A phenylalanine on a β-strand, with a leucine, a valine and charged side chains for company, marks this site on an acyl-CoA thioesterase-like N-terminal HotDog domain-containing protein from Pseudomonadota. All structures and binding outcomes here were computed, and none was measured in an experiment.

Target sequence: MNTTSLALFIEQSPYALNYGTEILSAEEYVECVTQWREIFTGNPLLRAWHGGIVSGVLELTGTLAAIRAANNQNCGLISINTSYLRPTSGDKAMFSRANIVRSGKQIQTINAVAWQNSLEEPTAIASLTFVNAR

Starting nanobody: QVQLVESGGGLVQAGGSLRLSCAASGFTGRIERMAWYRQAPGKEREWVAAINVDDGSTRYADSVKGRFTISRDNAKNTVYLQMNSLKPEDTAVYYCNVITADDKDDRDSYWGQGTQVTVSA

Here is the predicted structure of the unmutated complex.
Amino acid sequence: MNTTSLALFIEQSPYALNYGTEILSAEEYVECVTQWREIFTGNPLLRAWHGGIVSGVLELTGTLAAIRAANNQNCGLISINTSYLRPTSGDKAMFSRANIVRSGKQIQTINAVAWQNSLEEPTAIASLTFVNAR
Amino acid sequence: QVQLVESGGGLVQAGGSLRLSCAASGFTGRIERMAWYRQAPGKEREWVAAINVDDGSTRYADSVKGRFTISRDNAKNTVYLQMNSLKPEDTAVYYCNVITADDKDDRDSYWGQGTQVTVSA
Repeated sequence: MNTTSLALFIEQSPYALNYGTEILSAEEYVECVTQWREIFTGNPLLRAWHGGIVSGVLELTGTLAAIRAANNQNCGLISINTSYLRPTSGDKAMFSRANIVRSGKQIQTINAVAWQNSLEEPTAIASLTFVNAR
Repeated sequence: QVQLVESGGGLVQAGGSLRLSCAASGFTGRIERMAWYRQAPGKEREWVAAINVDDGSTRYADSVKGRFTISRDNAKNTVYLQMNSLKPEDTAVYYCNVITADDKDDRDSYWGQGTQVTVSA
């Protein structure tokens, strides 16, 4: 499934459109960017992204990776485990990447990462498990 | 060092047209995506249109589909926004946004200073 098909999935999903997340690449990994908006503020004193928004963007990025790998939009999220490593700074874009860890007949395991400056300094990581629909 | 310069804004009557341009210079690495956003008074900045450099694919916000066209001059690293059938609701500061990648796959996002578009009834 190519970048155009994944973009159509975003356009048809109110949840995905609400973040404003855009696909940068869908070759070996799915990579995305999400621009800062004031409504994403989690801690106004730190001016940092709300953790729920960060995890939601990681879920979306992981969903795109799952759909691409299965070539099937009918993938269901079973679990997401998000670890917050550093504050995701406000007023800066957040980049995300997701890759398949294991792709079985019914179950896919996906890792996702969020960063702002460098992939070597991620702000959050997530482990996701999807079930493929028949 | 890194510079994004928007131009082409102005005052126009409803139904009219404007063409915005954004010239990008001073980047290290390569440009992956160029986009237009806009911010009306008292509202959040919103995405308008984007073009991916690799495959030339374009996307548009529903509110501008069929009226606006994003395009790019590869030789000059310049992105354009042709705005036709303008409405008072299109009044906003329009911002250029550029996403770059370096040889380590690190990404950066850059913004221009913005250009004012005012559409009078």

Numbering is sequential along each chain, not by an antibody scheme. In the starting model, the nanobody's CDR3 laid Ile99 and Arg107 against that phenylalanine, target Phe95, while Arg33 in CDR1 and Arg59 in CDR2 paired with target glutamates. Each step changed the incumbent, meaning the best design so far, and was compared with it.

Step 1, Ile99Val in CDR3, was predicted to destabilize the complex greatly. Isoleucine had rested on the target's hydrophobic patch of Leu24, Val33 and Phe95. Valine is a carbon shorter and may have filled the space less well, but the variant could not be placed reliably.

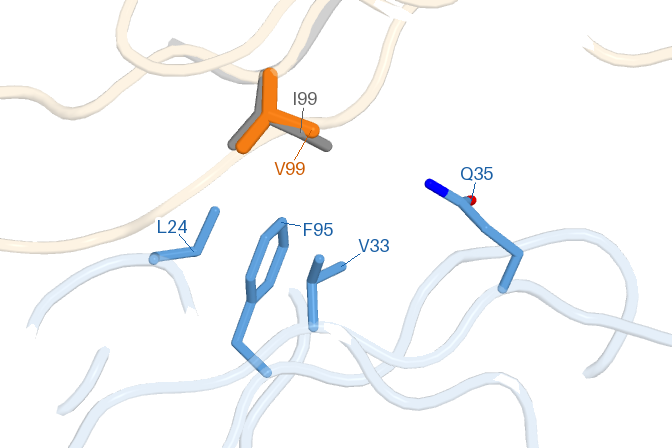
Ile99Val overlaid on the earlier pose, with the old side chain gray, the new one orange, and target Leu24, Val33 and Phe95 blue. Throughout, dashed lines are the polar contacts of just the one model drawn; only those that persist from model to model count as bonds in the text.

Step 2 combined Asp108Gly and Ser109His in CDR3 and came out behind in the prediction. Asp108 had grazed target Phe95, and Ser109 had hydrogen-bonded to target Gln35. A looser backbone or a bulky histidine could have been responsible, though no dependable pose emerged.

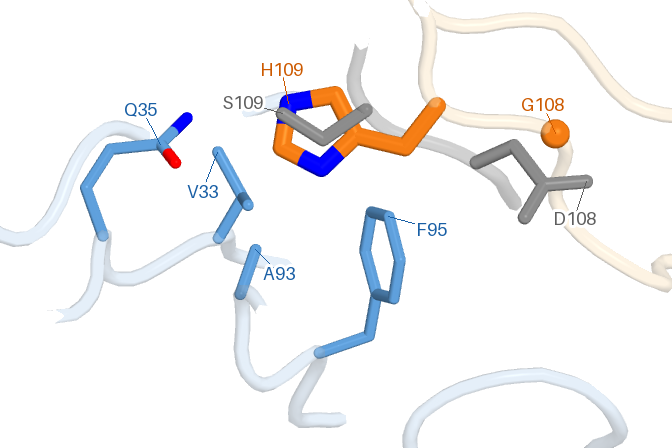
Asp108Gly and Ser109His near target Gln35, Ala93 and Phe95.

Step 3, Glu32Arg in CDR1 with Arg107Lys in CDR3, gave a predicted gain and became the incumbent. Glu32 had only brushed target Leu24, whereas arginine hydrogen-bonded to its backbone. Lys107 kept the salt bridge to target Glu31 and the contact with target Phe95. Target Glu22 gained a hydrogen bond from binder Trp47 but lost its salt bridge with binder Arg59. The charge reversal plausibly suited this acidic surface, although this step did not isolate it.

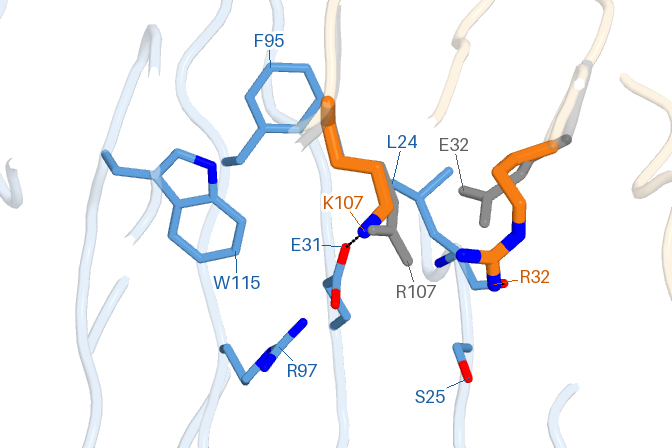
Glu32Arg and Arg107Lys with target Leu24, Glu31 and Phe95.

Step 4 tried Asp108Phe, for a large predicted loss. The aspartate had made only glancing contact with target Phe95, and the variant's placement was uncertain. An aromatic ring may not have fitted, or the loop's shape may have relied on aspartate.

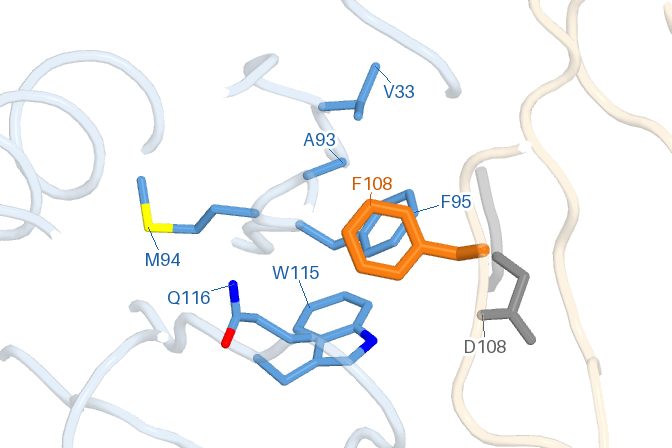
Asp108Phe overlaid on the earlier pose, near target Phe95 and Trp115.

Step 5, Ser57Ala in CDR2, left the prediction about level and was not kept. Serine's faint contact with target Thr4 disappeared, as did the salt bridge from binder Arg59 to target Glu11. The hydroxyl apparently contributed little.

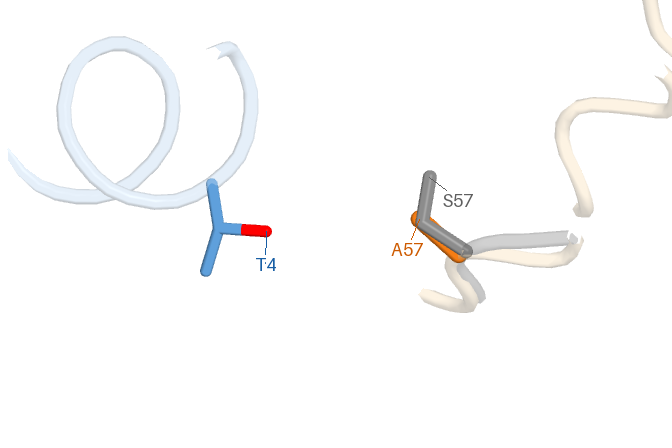
Ser57Ala beside target Thr4.

In step 6, Arg59Leu came out far behind in the prediction. Leucine still lay against target Ala7 in a helix but could not replace the salt bridge to target Glu11. Binder Asp62 now sat near that same acid, and binder Arg32 lost its hydrogen bond. Hydrophobic contact alone seemed insufficient here.

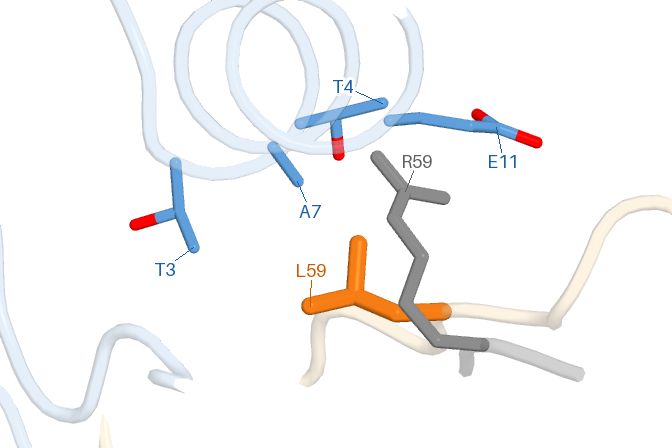
Arg59Leu with target Ala7 and Glu11.

Step 7 paired Asn52Ile in CDR2 with Ser109Arg and was predicted to destabilize the complex severely. Asn52 had skimmed target Ile23 and Leu24, and Ser109 now only skimmed target Gln35, Ala93 and Phe95. With no trustworthy pose for the variant, these light contacts did not explain the result.

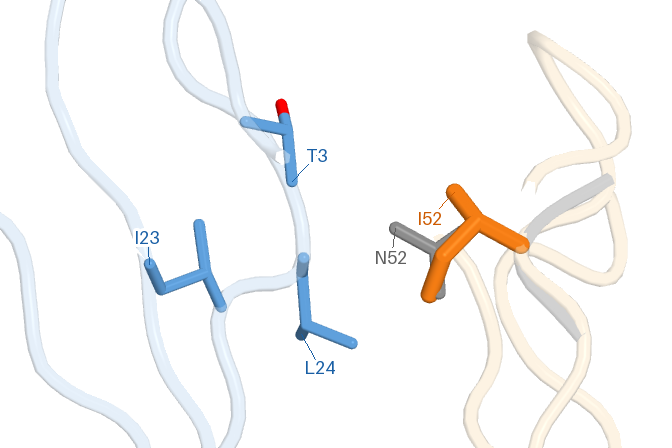
Asn52Ile overlaid on the earlier pose, near target Ile23 and Leu24.

Step 8, Ile99Val with Asp106His in CDR3, was a predicted draw, so the incumbent stayed. Valine contacted target Val33 as well as Leu24 and Phe95, while histidine gave up the aspartate's hydrogen bond to target Ser118. Set against step 1, this suggested that the cost of valine depended on the surrounding sequence.

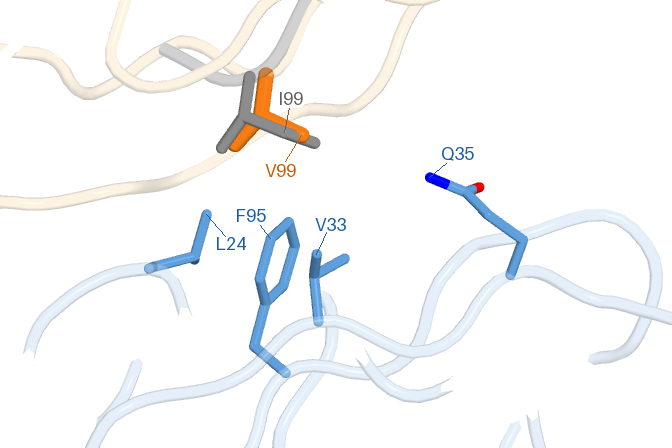
Ile99Val among target Leu24, Val33 and Phe95.

Step 9 introduced Arg33Tyr and, in CDR3, Asp105Leu, with a heavy predicted loss. Arg33 had formed a salt bridge with target Glu22, and Asp105 with target Arg97. Neither neutral replacement could do that, but the variant had no reliable pose and the blame could not be divided.

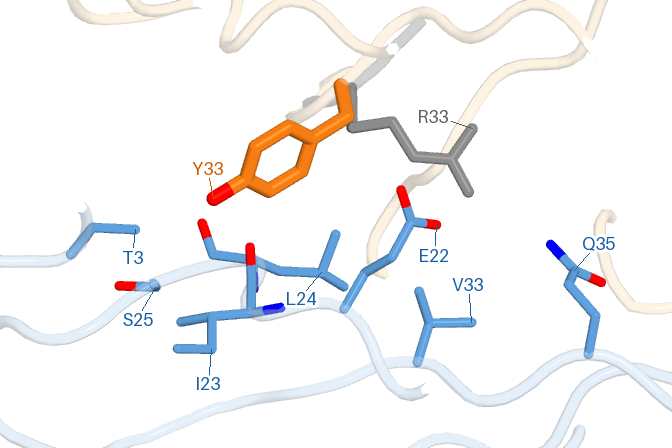
Arg33Tyr overlaid on the earlier pose, near target Glu22 and Leu24.

Step 10, Asp105Gly, was predicted to stabilize the complex and was carried forward. Aspartate had bonded to target Tyr29 and Arg97, but also lay near the negative charge of target Glu31. Glycine made no lasting contact, while binder Lys107 gained packing against target Leu24 and binder Arg32 and Trp47 lost their hydrogen bonds. Relief from repulsion, or added backbone freedom, may have outweighed the lost bonds.

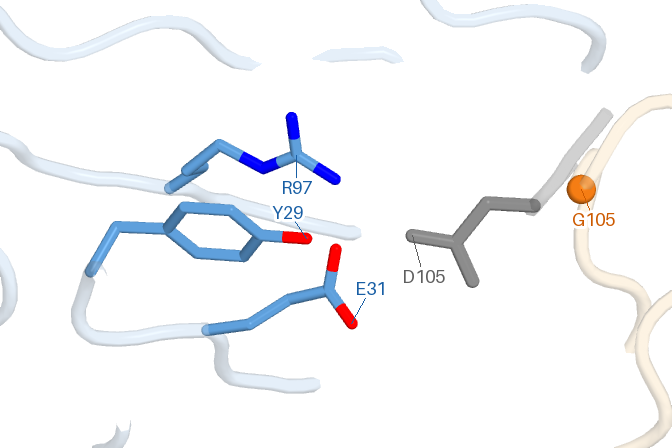
Asp105Gly with target Tyr29, Glu31 and Arg97.

Step 11, Asp106Val with Asp108Ser, fell far behind in the prediction. Asp106 had hydrogen-bonded to target Ser118, which valine's side chain cannot do, and Asp108 had lightly touched target Phe95. The new arrangement was unresolved, and either substitution could have disturbed CDR3.

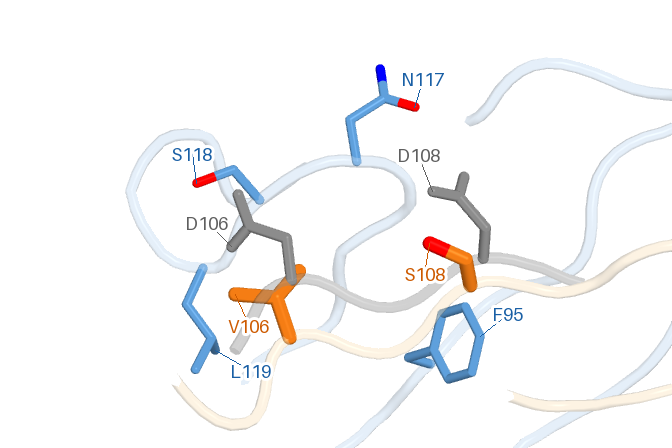
Asp106Val and Asp108Ser near target Phe95 and Ser118.

Step 12 made Arg33Gln and Lys107Arg, with essentially no predicted change, and neither was retained. Glutamine stayed against target Leu24 but lost the salt bridge to target Glu22. Arg107 traded packing against target Leu24 for target Trp115, binder Arg32 paired with target Glu31, and binder Trp47 engaged target Glu22. These additions may have offset the lost salt bridge.

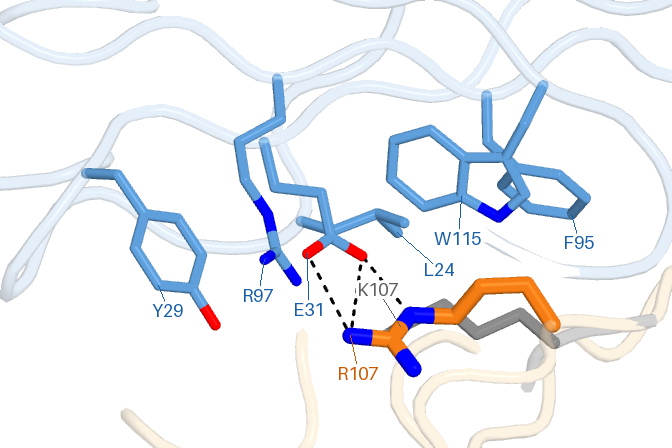
Lys107Arg with target Glu31, Phe95 and Trp115.

In step 13, Arg33Gly with Ile99Leu produced a large predicted loss. Glycine removed the side chain that had met target Glu22 and Leu24, and leucine changed the branching of the one against target Leu24 and Phe95. No credible pose showed which mattered more.

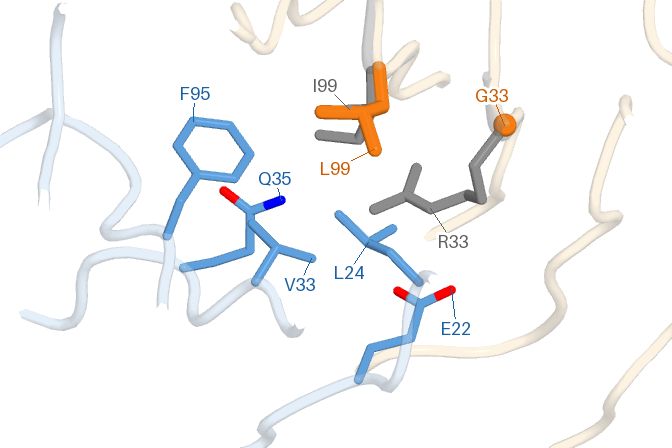
Arg33Gly and Ile99Leu overlaid on the earlier pose, near target Glu22, Leu24 and Phe95.

Step 14, Asp106Thr with Lys107Arg, came out ahead in the prediction and became the incumbent. Threonine surrendered the hydrogen bond to target Ser118 and only grazed target Asn117. Arginine kept target Glu31 and Phe95 as partners and added target Trp115, an aromatic setting that suits its flat guanidinium group. New backbone hydrogen bonds joined Arg107 to target Asn117, and binder Gly105 to target Trp115 and Leu119, suggesting that the substitutions together seated CDR3 more closely.

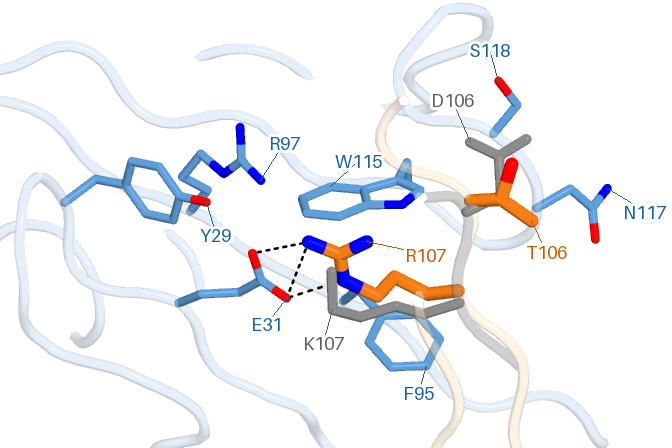
Asp106Thr and Lys107Arg with target Glu31, Phe95, Trp115 and Asn117.

Step 15, Ile99Tyr with Arg107Lys, was predicted to destabilize the complex strongly. Both original residues had leaned on target Phe95, and the variant could not be positioned with confidence. Tyrosine may have been too large, and lysine may have forfeited arginine's contact with target Trp115.

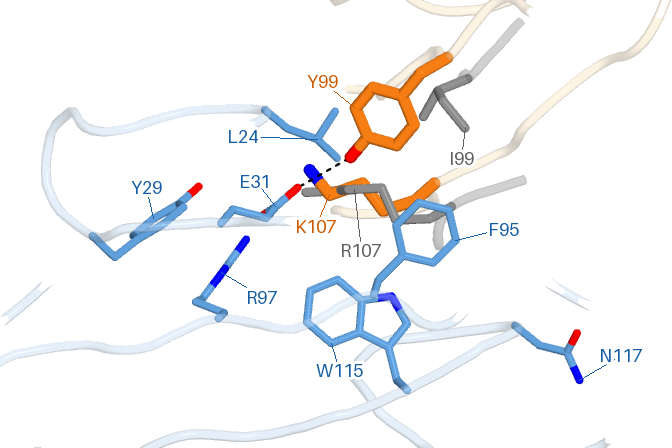
Ile99Tyr and Arg107Lys near target Leu24, Phe95 and Trp115.

Step 16 restored a starting residue with Arg32Glu, for a steep predicted loss. In the incumbent, Arg32 lay against target Leu24 and paired with target Glu31. Glutamate hardly reached the leucine and lost the salt bridge, and binder Gly105 lost its backbone hydrogen bonds. Made alone, this reversal supported a role for Arg32 in the gain at step 3.

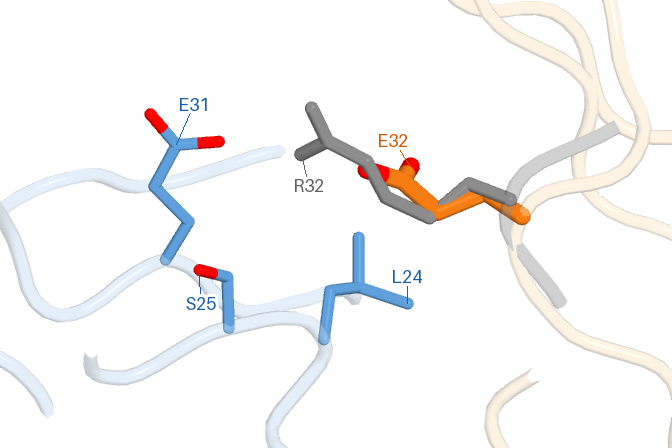
Arg32Glu with target Leu24, Ser25 and Glu31.

In step 17, Arg59Trp came out far behind in the prediction. By then, Arg59 paired with target Glu22 and hydrogen-bonded to the backbone of target Ile23. Tryptophan rested on target Thr3 instead. As with leucine, a new hydrogen bond from binder Tyr37 to target Glu22 apparently could not make up for the arginine.

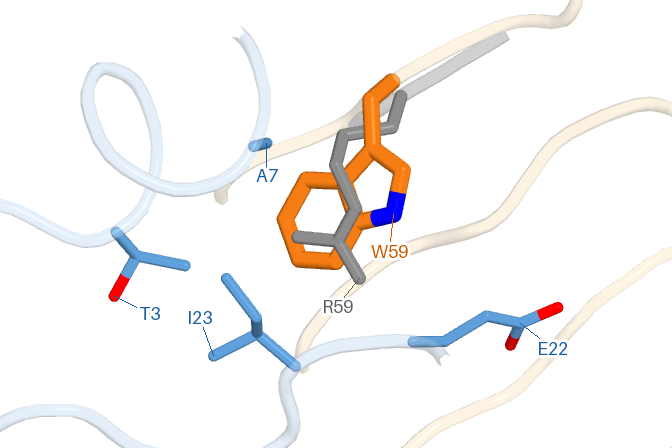
Arg59Trp with target Thr3, Glu22 and Ile23.

Step 18, Arg32Asp, brought a large predicted loss. Aspartate kept neither the packing against target Leu24 nor the salt bridge to target Glu31, and binder Arg59 and Gly105 lost hydrogen bonding. As with glutamate, a negative charge seemed poorly suited to this acidic neighborhood.

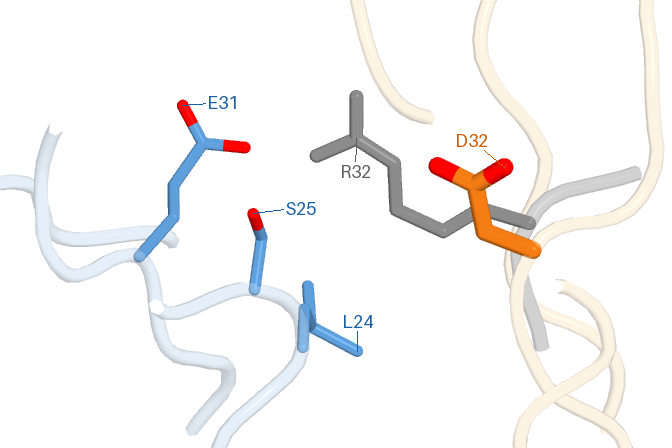
Arg32Asp with target Leu24, Ser25 and Glu31.

The best design overall came from step 14 and was far ahead of the start in the prediction, with a confidently modelled interface. It carried Glu32Arg, Asp105Gly and Asp106Thr, with position 107 back at its original arginine.

Final sequence: QVQLVESGGGLVQAGGSLRLSCAASGFTGRIRRMAWYRQAPGKEREWVAAINVDDGSTRYADSVKGRFTISRDNAKNTVYLQMNSLKPEDTAVYYCNVITADDKGTRDSYWGQGTQVTVSA

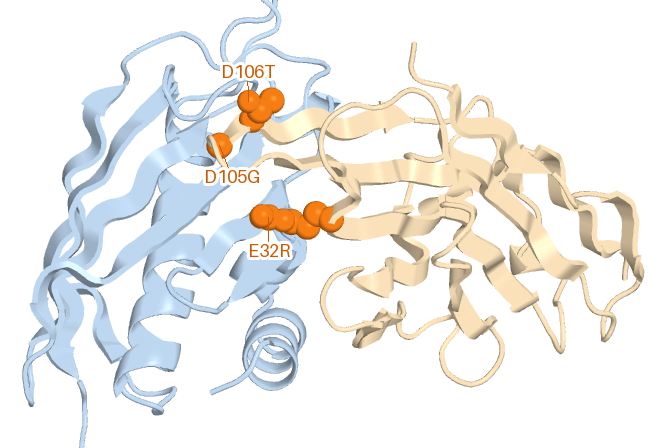
The final complex, with the target pale blue, the binder pale orange and the side chains that differ from the start as orange spheres.

The predictions favored a binder that met the target's acidic strands with arginines: Arg32 and Arg107 at target Glu31, and Arg33 and Arg59 at target Glu22. Single substitutions supported this at positions 32 and 59, whereas glutamine at 33 and lysine at 107 were tolerated in some combinations. Against target Phe95, they favored isoleucine at 99, with valine acceptable in only one setting. They also favored Gly105, Thr106 and Arg107 together, with the CDR3 backbone bonded to the target's loop. Binder Glu44, Asn52, Lys65, Asn97 and Trp111 completed the modelled interface but were never tested singly.

The changes to avoid, by these predictions, were acids at 32, hydrophobic replacements at 59 and phenylalanine at 108. Every variant that replaced Asp108 fell behind, so even a residue with little target contact may be worth keeping.